A protein surface crowded with carboxylates poses an awkward problem for a binder. Acidic side chains are well solvated, and covering them costs energy unless a charge or a hydrogen-bond donor takes the place of water. The target here, a membrane-bound inhibitor of c-type lysozyme from Microbulbifer, presented such a surface, interspersed with aromatic residues and a few basic ones.

Target sequence: MRSLSFFSMLLGIGLIQACTMSAVPSKYQGHWAGDQESCSVSSSADSMTLASDRVLFTESSGQLMSSSQSDGNLHLIFNMQGEGETWRSEEVYSLNSGGQVLVRYTKNSTFKYFRCN

Starting nanobody: QVQLQESGGGLVQAGGSLRLSCAASGTIDYGYRIGWYRQAPGKEREFVATISRSGRTKYADSVKGRFTISRDNAKNTVYLQMNSLKPEDTAVYYCAVGSFDNGIPQYWGQGTQVTVSS

Backbone model:
């Protein structure tokens, strides 16, 4: 009886889940582009900005709803908007060991990005 | 994963009309656009027109008022009605699909030749 209360309080440290709040890990954050030329164009069609709580593209943006990591991949869920439409996007991100190349997997597409500096 | 097949290209006299079709192998969903690009000999491929699933259209300035893009969602097919054709419209026309999160389309058809003679 009291041990279940303690387990409920330890699972009430599901505050760990609240403390892990939906955020993009810092190593994935930044300005990304499909080539170096796209890094220097502010309105480049082939660029992505990943922030802690959102993603920005030239013609769309998304609010982060979920962030989790599994076996070296990052799983993100966004509420997206653009061009008068809204949609949910479930995405998987793979970052190379040097942190300079990111592969983004969406339902129908795969995008390769290079980190912009 | 998405395959695109263009049809309806050909030879036409200036002032004439053509209708291009692009059949997609699957549904083009929200957050994506499908449209037309063209490439004339010795030139870069250029944007012509796009349409989103909700029906939002965009046109290159050079074709506004002459070309109309439309879609039939039940057939997964997009059409380009090209009126008042000019020799400058001569190009290979490509169907393409891209997400709103990238300005470079991810899927391309093989292309269909449009030749406008004077």
């Amino acid at each position: 009886m009291r041990s279940l209360s303690f387990f409920s309080m330890l699972l009430g440290i599901g505050l760990i889940q609240a403390c892990t709040m939906s955020a993009v890990p810092s190593k994935y954050q930044g300005h990304w582009a499909g080539d170096q030329e796209s890094c220097s164009v502010s309105s480049s069609a082939d660029s992505m900005t990943l922030a802690s709580d959102r993603v920005l593209f030239t013609e769309s943006s998304g609010q982060l709803m979920s962030s989790s990591q599994s076996d070296g991949n990052l799983h993100l869920i966004f509420n997206m908007q653009g061009e008068g439409e809204t949609w949910r996007s479930e995405e998987v991100y793979s970052l190379n060991s040097g942190g300079q190349v990111l592969v983004r997997y969406t339902k129908n597409s795969t995008f390769k990005y290079f980190r912009c500096n | 994963q998405v395959q695109l097949q263009e049809s309806g290209g050909g030879l036409v006299q200036a002032g004439g009309s053509l209708r291009l079709s692009c059949a997609a192998s699957g549904t083009i969903d929200y957050g994506y656009r499908i449209g037309w690009y063209r490439q004339a000999p010795g030139k870069e491929r250029e944007f012509v027109a796009t349409i989103s699933r909700s029906g939002r259209t965009k046109y290159a300035d050079s074709v506004k008022g002459r070309f109309t893009i439309s879609r039939d969602n039940a057939k997964n097919t997009v059409y380009l009605q090209m009126n008042s054709l000019k020799p400058e419209d001569t190009a290979v026309y490509y169907c393409a699909v891209g997400s709103f999160d990238n300005g470079i389309p991810q899927y391309w058809g093989q292309g269909t030749q449009v030749t406008v003679s004077s």

Residues are numbered sequentially along each chain, without an antibody numbering scheme. All structures were computer models, and every effect on binding was predicted from them rather than measured.

At the start, the binder's CDR1 and CDR2 gathered around target E83 and E85. In CDR3, F100 lay against target G82, E83, E85 and W87, while D101 paired with target R104. Each candidate was built on the incumbent, the best design so far, and compared with it.

Q106Y in the binder's CDR3 produced looser predicted binding than the starting design. The glutamine had rested against target F111. A tyrosine might in principle stack on that ring, but the candidate yielded no reliable pose, so the cause of the loss could not be traced. The glutamine stayed.

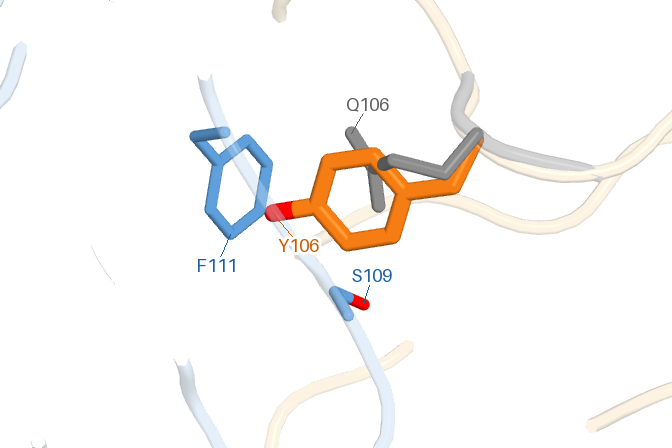
Q106Y, laid onto the earlier design's pose near target S109 and F111, with the old side chain gray, the new one orange and target residues blue. The close-ups each come from a single predicted structure, whose polar contacts are dashed; the description keeps to bonds found in a majority of the models.

With R33Y+Q106E, the incumbent was roughly matched in predicted binding. In CDR1, R33 gave up its salt bridges to target E59 and E83, and the tyrosine found no lasting partner. E106 stayed against target F111 and added a hydrogen bond to S109, while binder N102 slipped off target D46. Gains and losses may have cancelled, and neither substitution was kept.

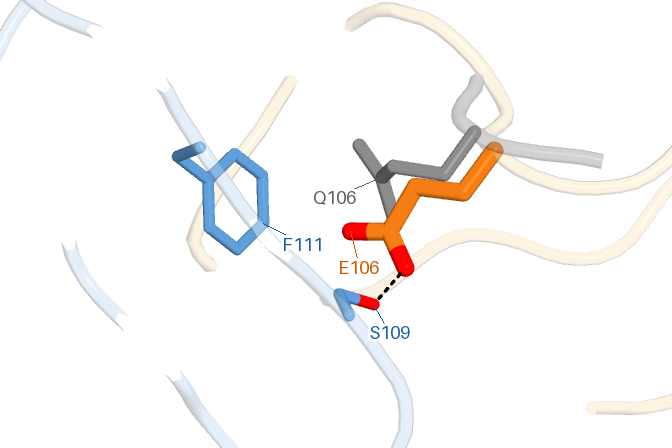
Q106E beside target S109 and F111.

G98K+G103P seemed to help binding in the model. Both CDR3 glycines acquired side chains: K98 formed a salt bridge with target E59, where the glycine had made no steady contact, and P103 traded a backbone hydrogen bond to target A45 for packing against A45 and D46. The backbone of binder R53 also gained a hydrogen bond to target E85. Lysine complements an acidic patch and proline can stiffen a loop, so either could have contributed. The pair became the incumbent.

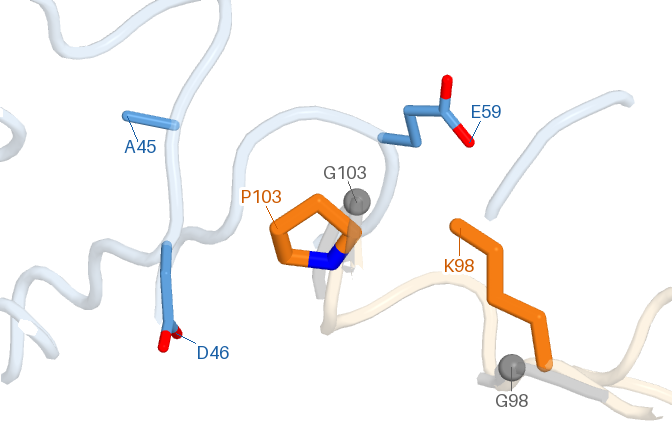
G103P and G98K with target A45, D46 and E59.

F100Y appeared, by calculation, to compromise binding. The ring kept its neighbors, target G82, E83, E85 and W87, and the new hydroxyl allowed a hydrogen bond to E85. However, binder Y30, G31 and R53 all lost their contacts with that same glutamate. The added bond was apparently poor compensation for disturbing its other partners, and phenylalanine was retained.

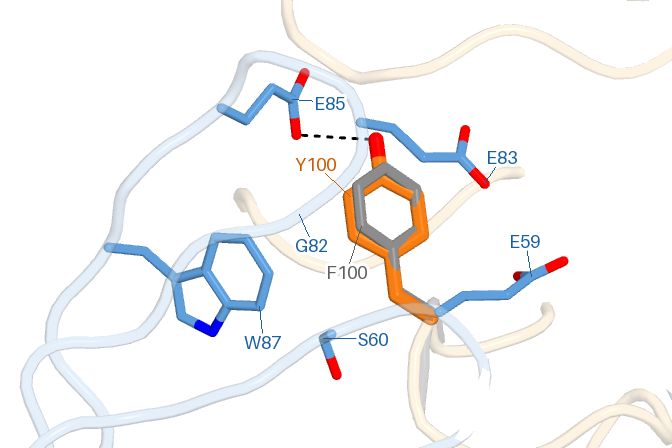
F100Y among target E59, S60, G82, E83, E85 and W87.

With N102D, the binder's modelled hold on the target loosened. In the incumbent, this CDR3 asparagine hydrogen-bonded to target D46 and lay against F111. Aspartate kept the packing but lost the bond, plausibly because an amide donor had become a negative charge facing another. The binder also lost the K98 salt bridge to target E59, along with packing by P103 on A45 and Q106 on F111. The substitution was dropped.

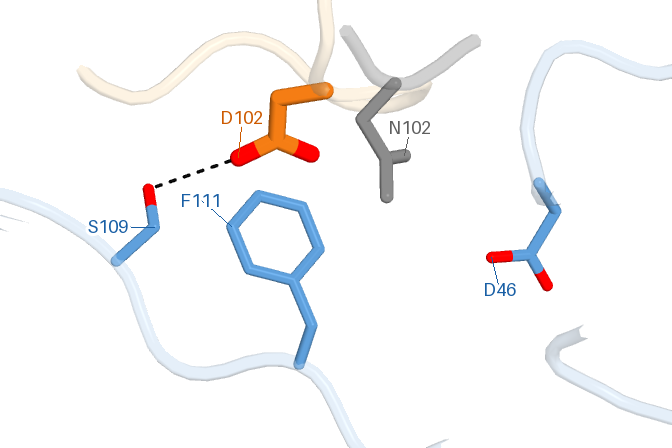
N102D near target D46, S109 and F111.

Y32T+R56W gave weaker predicted binding than the incumbent. Y32 in CDR1 had only grazed target N108 and S109, and threonine instead brushed E85. In CDR2, W56 lay against target E83 as arginine had, but without a complementary charge. Binder D29 gained contacts with target K107 and N108, while Y30 lost its packing on target E85, and S52 and S54 lost hydrogen bonds to it. That rearrangement may explain the decline, but it could not be assigned to either substitution, and both were discarded.

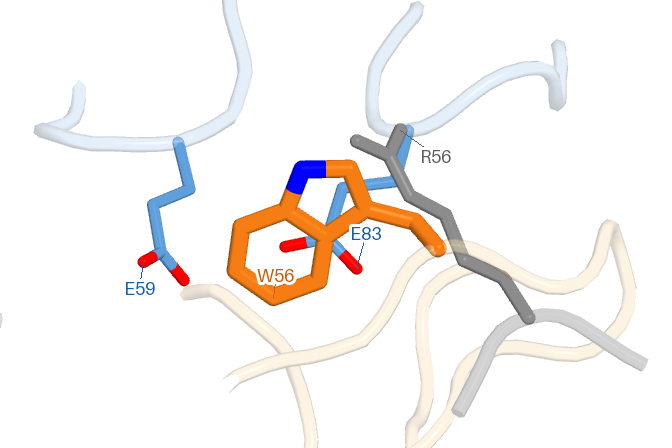
R56W beside target E59 and E83.

Once D29E+N102H+Q106I was introduced, the incumbent was outperformed in the prediction. The contacts offered little explanation. E29 in CDR1, like the aspartate before it, had no steady partner, and I106 left target F111 to skim N108 and S109. H102 preserved both the hydrogen bond to target D46 and the packing on F111, consistent with a position that suits a donor able to lie against an aromatic ring. All three were carried forward, their separate contributions unknown.

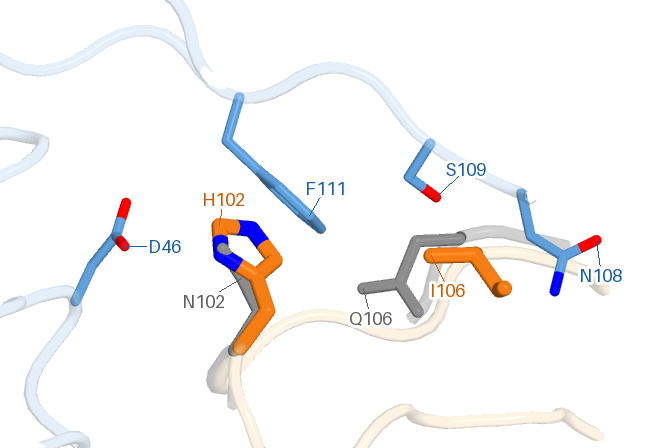
N102H and Q106I with target D46, N108, S109 and F111.

R33Y, now on its own, seemed to help predicted binding. In this incumbent the arginine formed a salt bridge with target E83 but no longer with E59, which was paired with binder K98. Tyrosine both hydrogen-bonded to E83 and packed against it. With a positive charge already nearby, a ring bearing a donor may have served better than another cation. The earlier candidate containing R33Y had lacked K98 and differed elsewhere too, which suggested that context mattered. Y33 joined the incumbent.

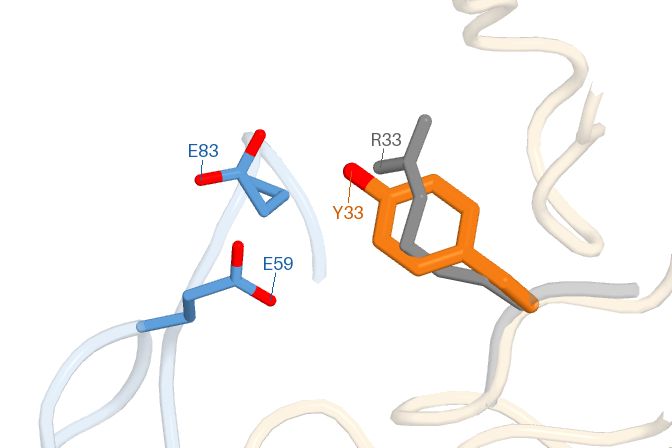
R33Y beside target E59 and E83.

R53H+F100Y appeared to compromise binding severely in the model. In CDR2, H53 kept the backbone hydrogen bond to target E85, though it gave up arginine's charge near that acid. Y100 again bonded to E85 and gained a backbone hydrogen bond to target S60, but no longer packed on G82. The contacts hardly accounted for so large a decline. It agreed in direction with the earlier result for F100Y alone, although R53H may have added to it. Neither was kept.

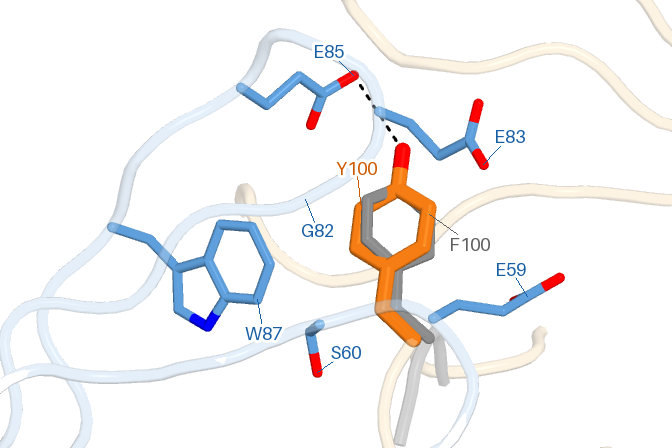
F100Y with target E59, S60, G82, E83, E85 and W87.

With S54N+K98V, the predicted grip on the target slackened. In CDR2, N54 kept the packing and backbone bond to target E85 but exchanged serine's side-chain bond to it for one to the backbone of G84. V98 could not replace the lysine's salt bridge to target E59, although binder Y33 picked up a hydrogen bond there. The lost charge pair was a plausible cause, though not an isolated one, and the incumbent stood.

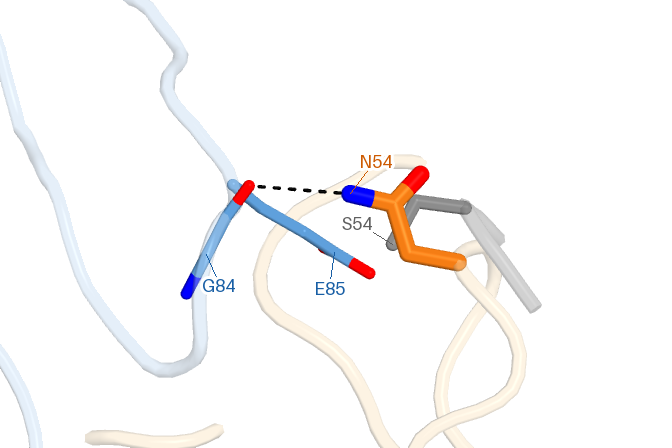
S54N beside target G84 and E85.

Y33M+K58R+Y107Q produced far looser computed binding than the incumbent. Methionine, lacking tyrosine's ring and hydroxyl, made only glancing contact with target E59 and E83. In CDR2, K58 had formed salt bridges with both acids, whereas arginine reached only E83. In CDR3, Q107 lost the tyrosine's hydrogen bond to the backbone of target N108. Each substitution thus removed a polar contact, and the losses probably accumulated. None was adopted.

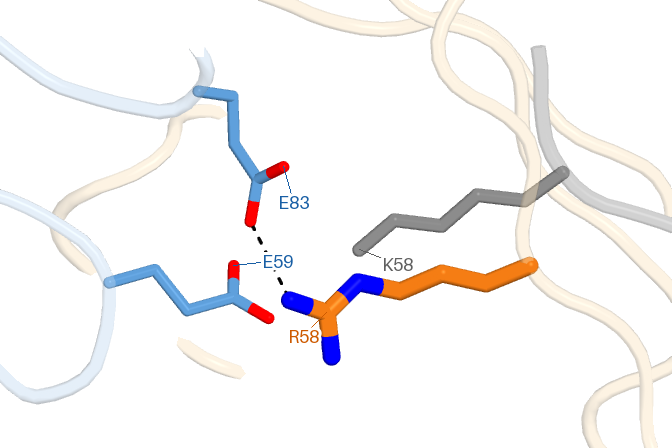
K58R near target E59 and E83.

Set against Y32F+Y33V+S54T, the incumbent remained the better predicted binder. F32 still lay against target N108 but had no hydroxyl with which to bond to it. V33 lost steady contact with the target, including the tyrosine's grip on E83. T54 packed on target E85 without serine's hydrogen bonds, perhaps because its extra methyl group altered the geometry. The common thread was lost hydrogen bonding, and the set was abandoned.

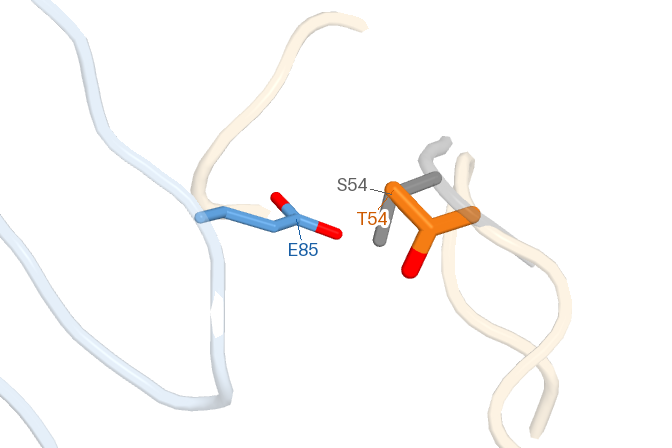
S54T beside target E85.

S52Y+R56K seemed to improve modelled binding. These CDR2 substitutions shifted attention toward target E83: Y52 packed against it, where serine had hydrogen-bonded to E85, and K56 formed a salt bridge with it, where arginine had packed and bonded to its backbone. Binder Y33 moved its hydrogen bond from target E83 to E59, R53 settled against E85, and E29 bonded to N108. S54 lost its bonds to E85, so these were evidently dispensable in this arrangement. A ring and a charge together may have suited E83 especially well. The pair became the incumbent.

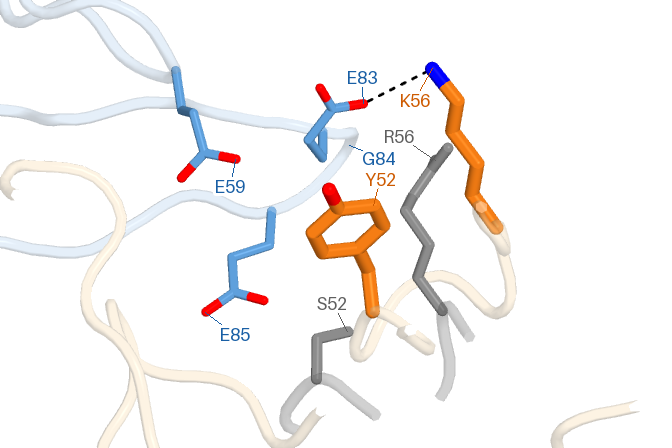
R56K and S52Y with target E59, E83, G84 and E85.

Y32K+F100W appeared in the calculation to compromise binding badly. Y32 had packed on and hydrogen-bonded to target N108, while F100 had nestled among E59, G82, E83 and W87, its backbone bonded to S60. No trustworthy pose emerged for the candidate. The larger indole may have been hard to accommodate, or lysine may have been unwelcome near target K107, but neither idea could be checked. Both were set aside.

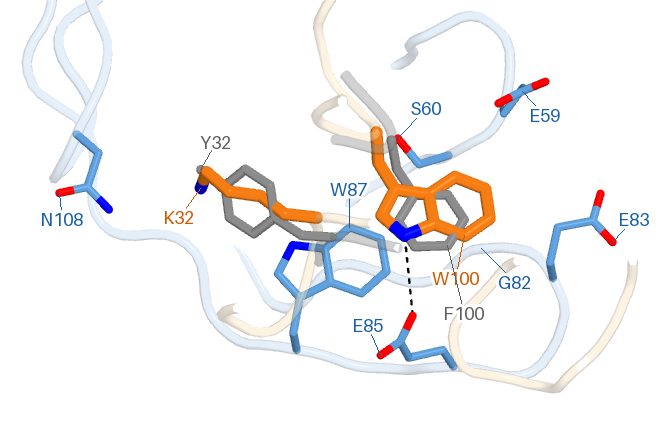
F100W and Y32K with target E59, S60, G82, E83, E85, W87 and N108.

With Y30N+P103A, the binder's expected hold loosened greatly. In CDR1, Y30 had lain against target E85, whereas asparagine touched W87, and neighboring binder G31 lost its backbone bond to E85. A103 packed on target D46, as proline had, and on A45 too, but binder F100 lost its backbone bond to target S60. Removing the aromatic cover from E85 or making CDR3 more flexible could each have been costly. The incumbent was unchanged.

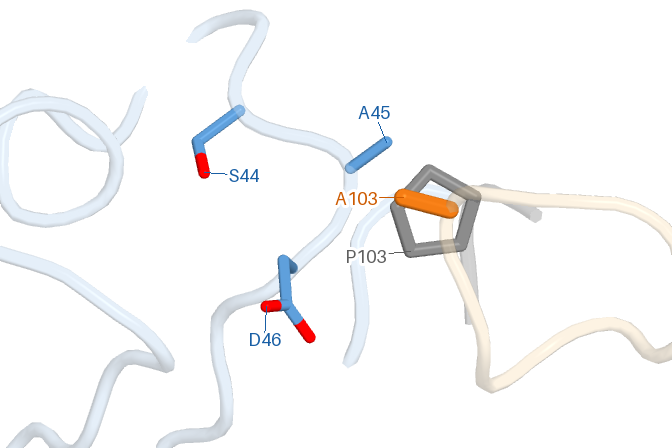
P103A near target S44, A45 and D46.

I34T in the binder's CDR1 produced about equivalent predicted binding. Neither isoleucine nor threonine made steady contact with the target, so the change in polarity had little to act on at the interface. The isoleucine stayed.

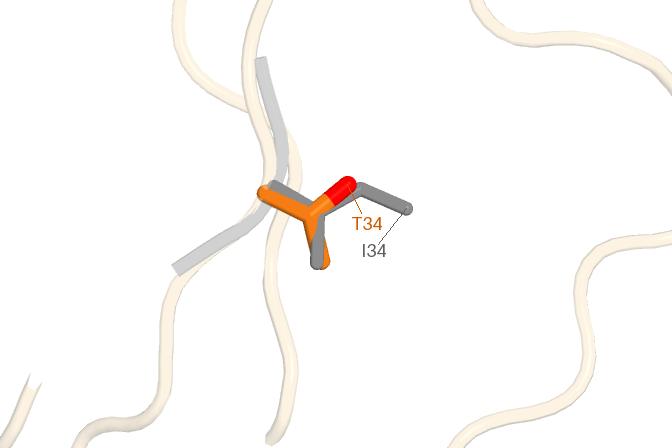
I34T, with no target residue close enough to be drawn.

The best design overall was therefore the incumbent established by S52Y+R56K. It carried D29E+R33Y+S52Y+R56K+G98K+N102H+G103P+Q106I, had a confidently modelled interface, and was predicted to bind far better than the starting nanobody.

Final sequence: QVQLQESGGGLVQAGGSLRLSCAASGTIEYGYYIGWYRQAPGKEREFVATIYRSGKTKYADSVKGRFTISRDNAKNTVYLQMNSLKPEDTAVYYCAVKSFDHPIPIYWGQGTQVTVSS

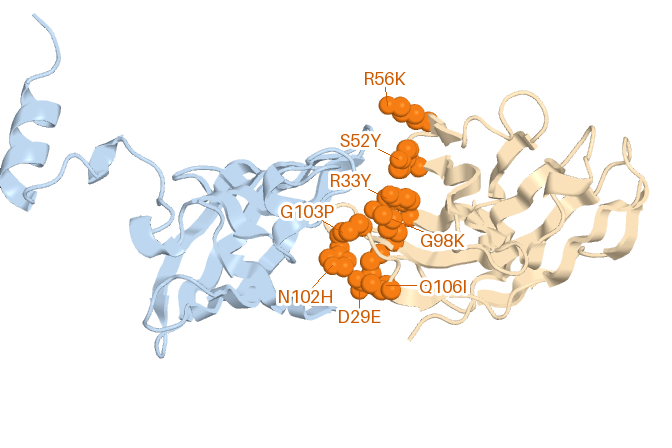
The whole final complex, with the target pale blue, the binder pale orange and side chains that differ from the start as orange spheres.

For this target, the predictions favored meeting the acids with a mixture of positive charges and aromatic side chains. Target E83 was served by binder K56, K58 and Y52, target E59 by K98 and the hydroxyl of Y33, and target E85 by Y30, R53 and the backbone of G31. In CDR3, the preferred combination was phenylalanine at 100 against target G82 and W87, a hydrogen-bond donor at 102 between D46 and F111, and proline at 103. Binder D101, never varied, paired with target R104, while E29 and Y32 engaged the target loop bearing K107 and N108.

The predictions disfavored tyrosine at binder positions 100 and 106 and aspartate at 102. Candidates that replaced Y30, Y32, Y33 or K98, or put tryptophan at 100, also fared worse, although those substitutions were only tried in combination. An added hydrogen bond was no guarantee of improvement, particularly when it displaced the partners a carboxylate already had.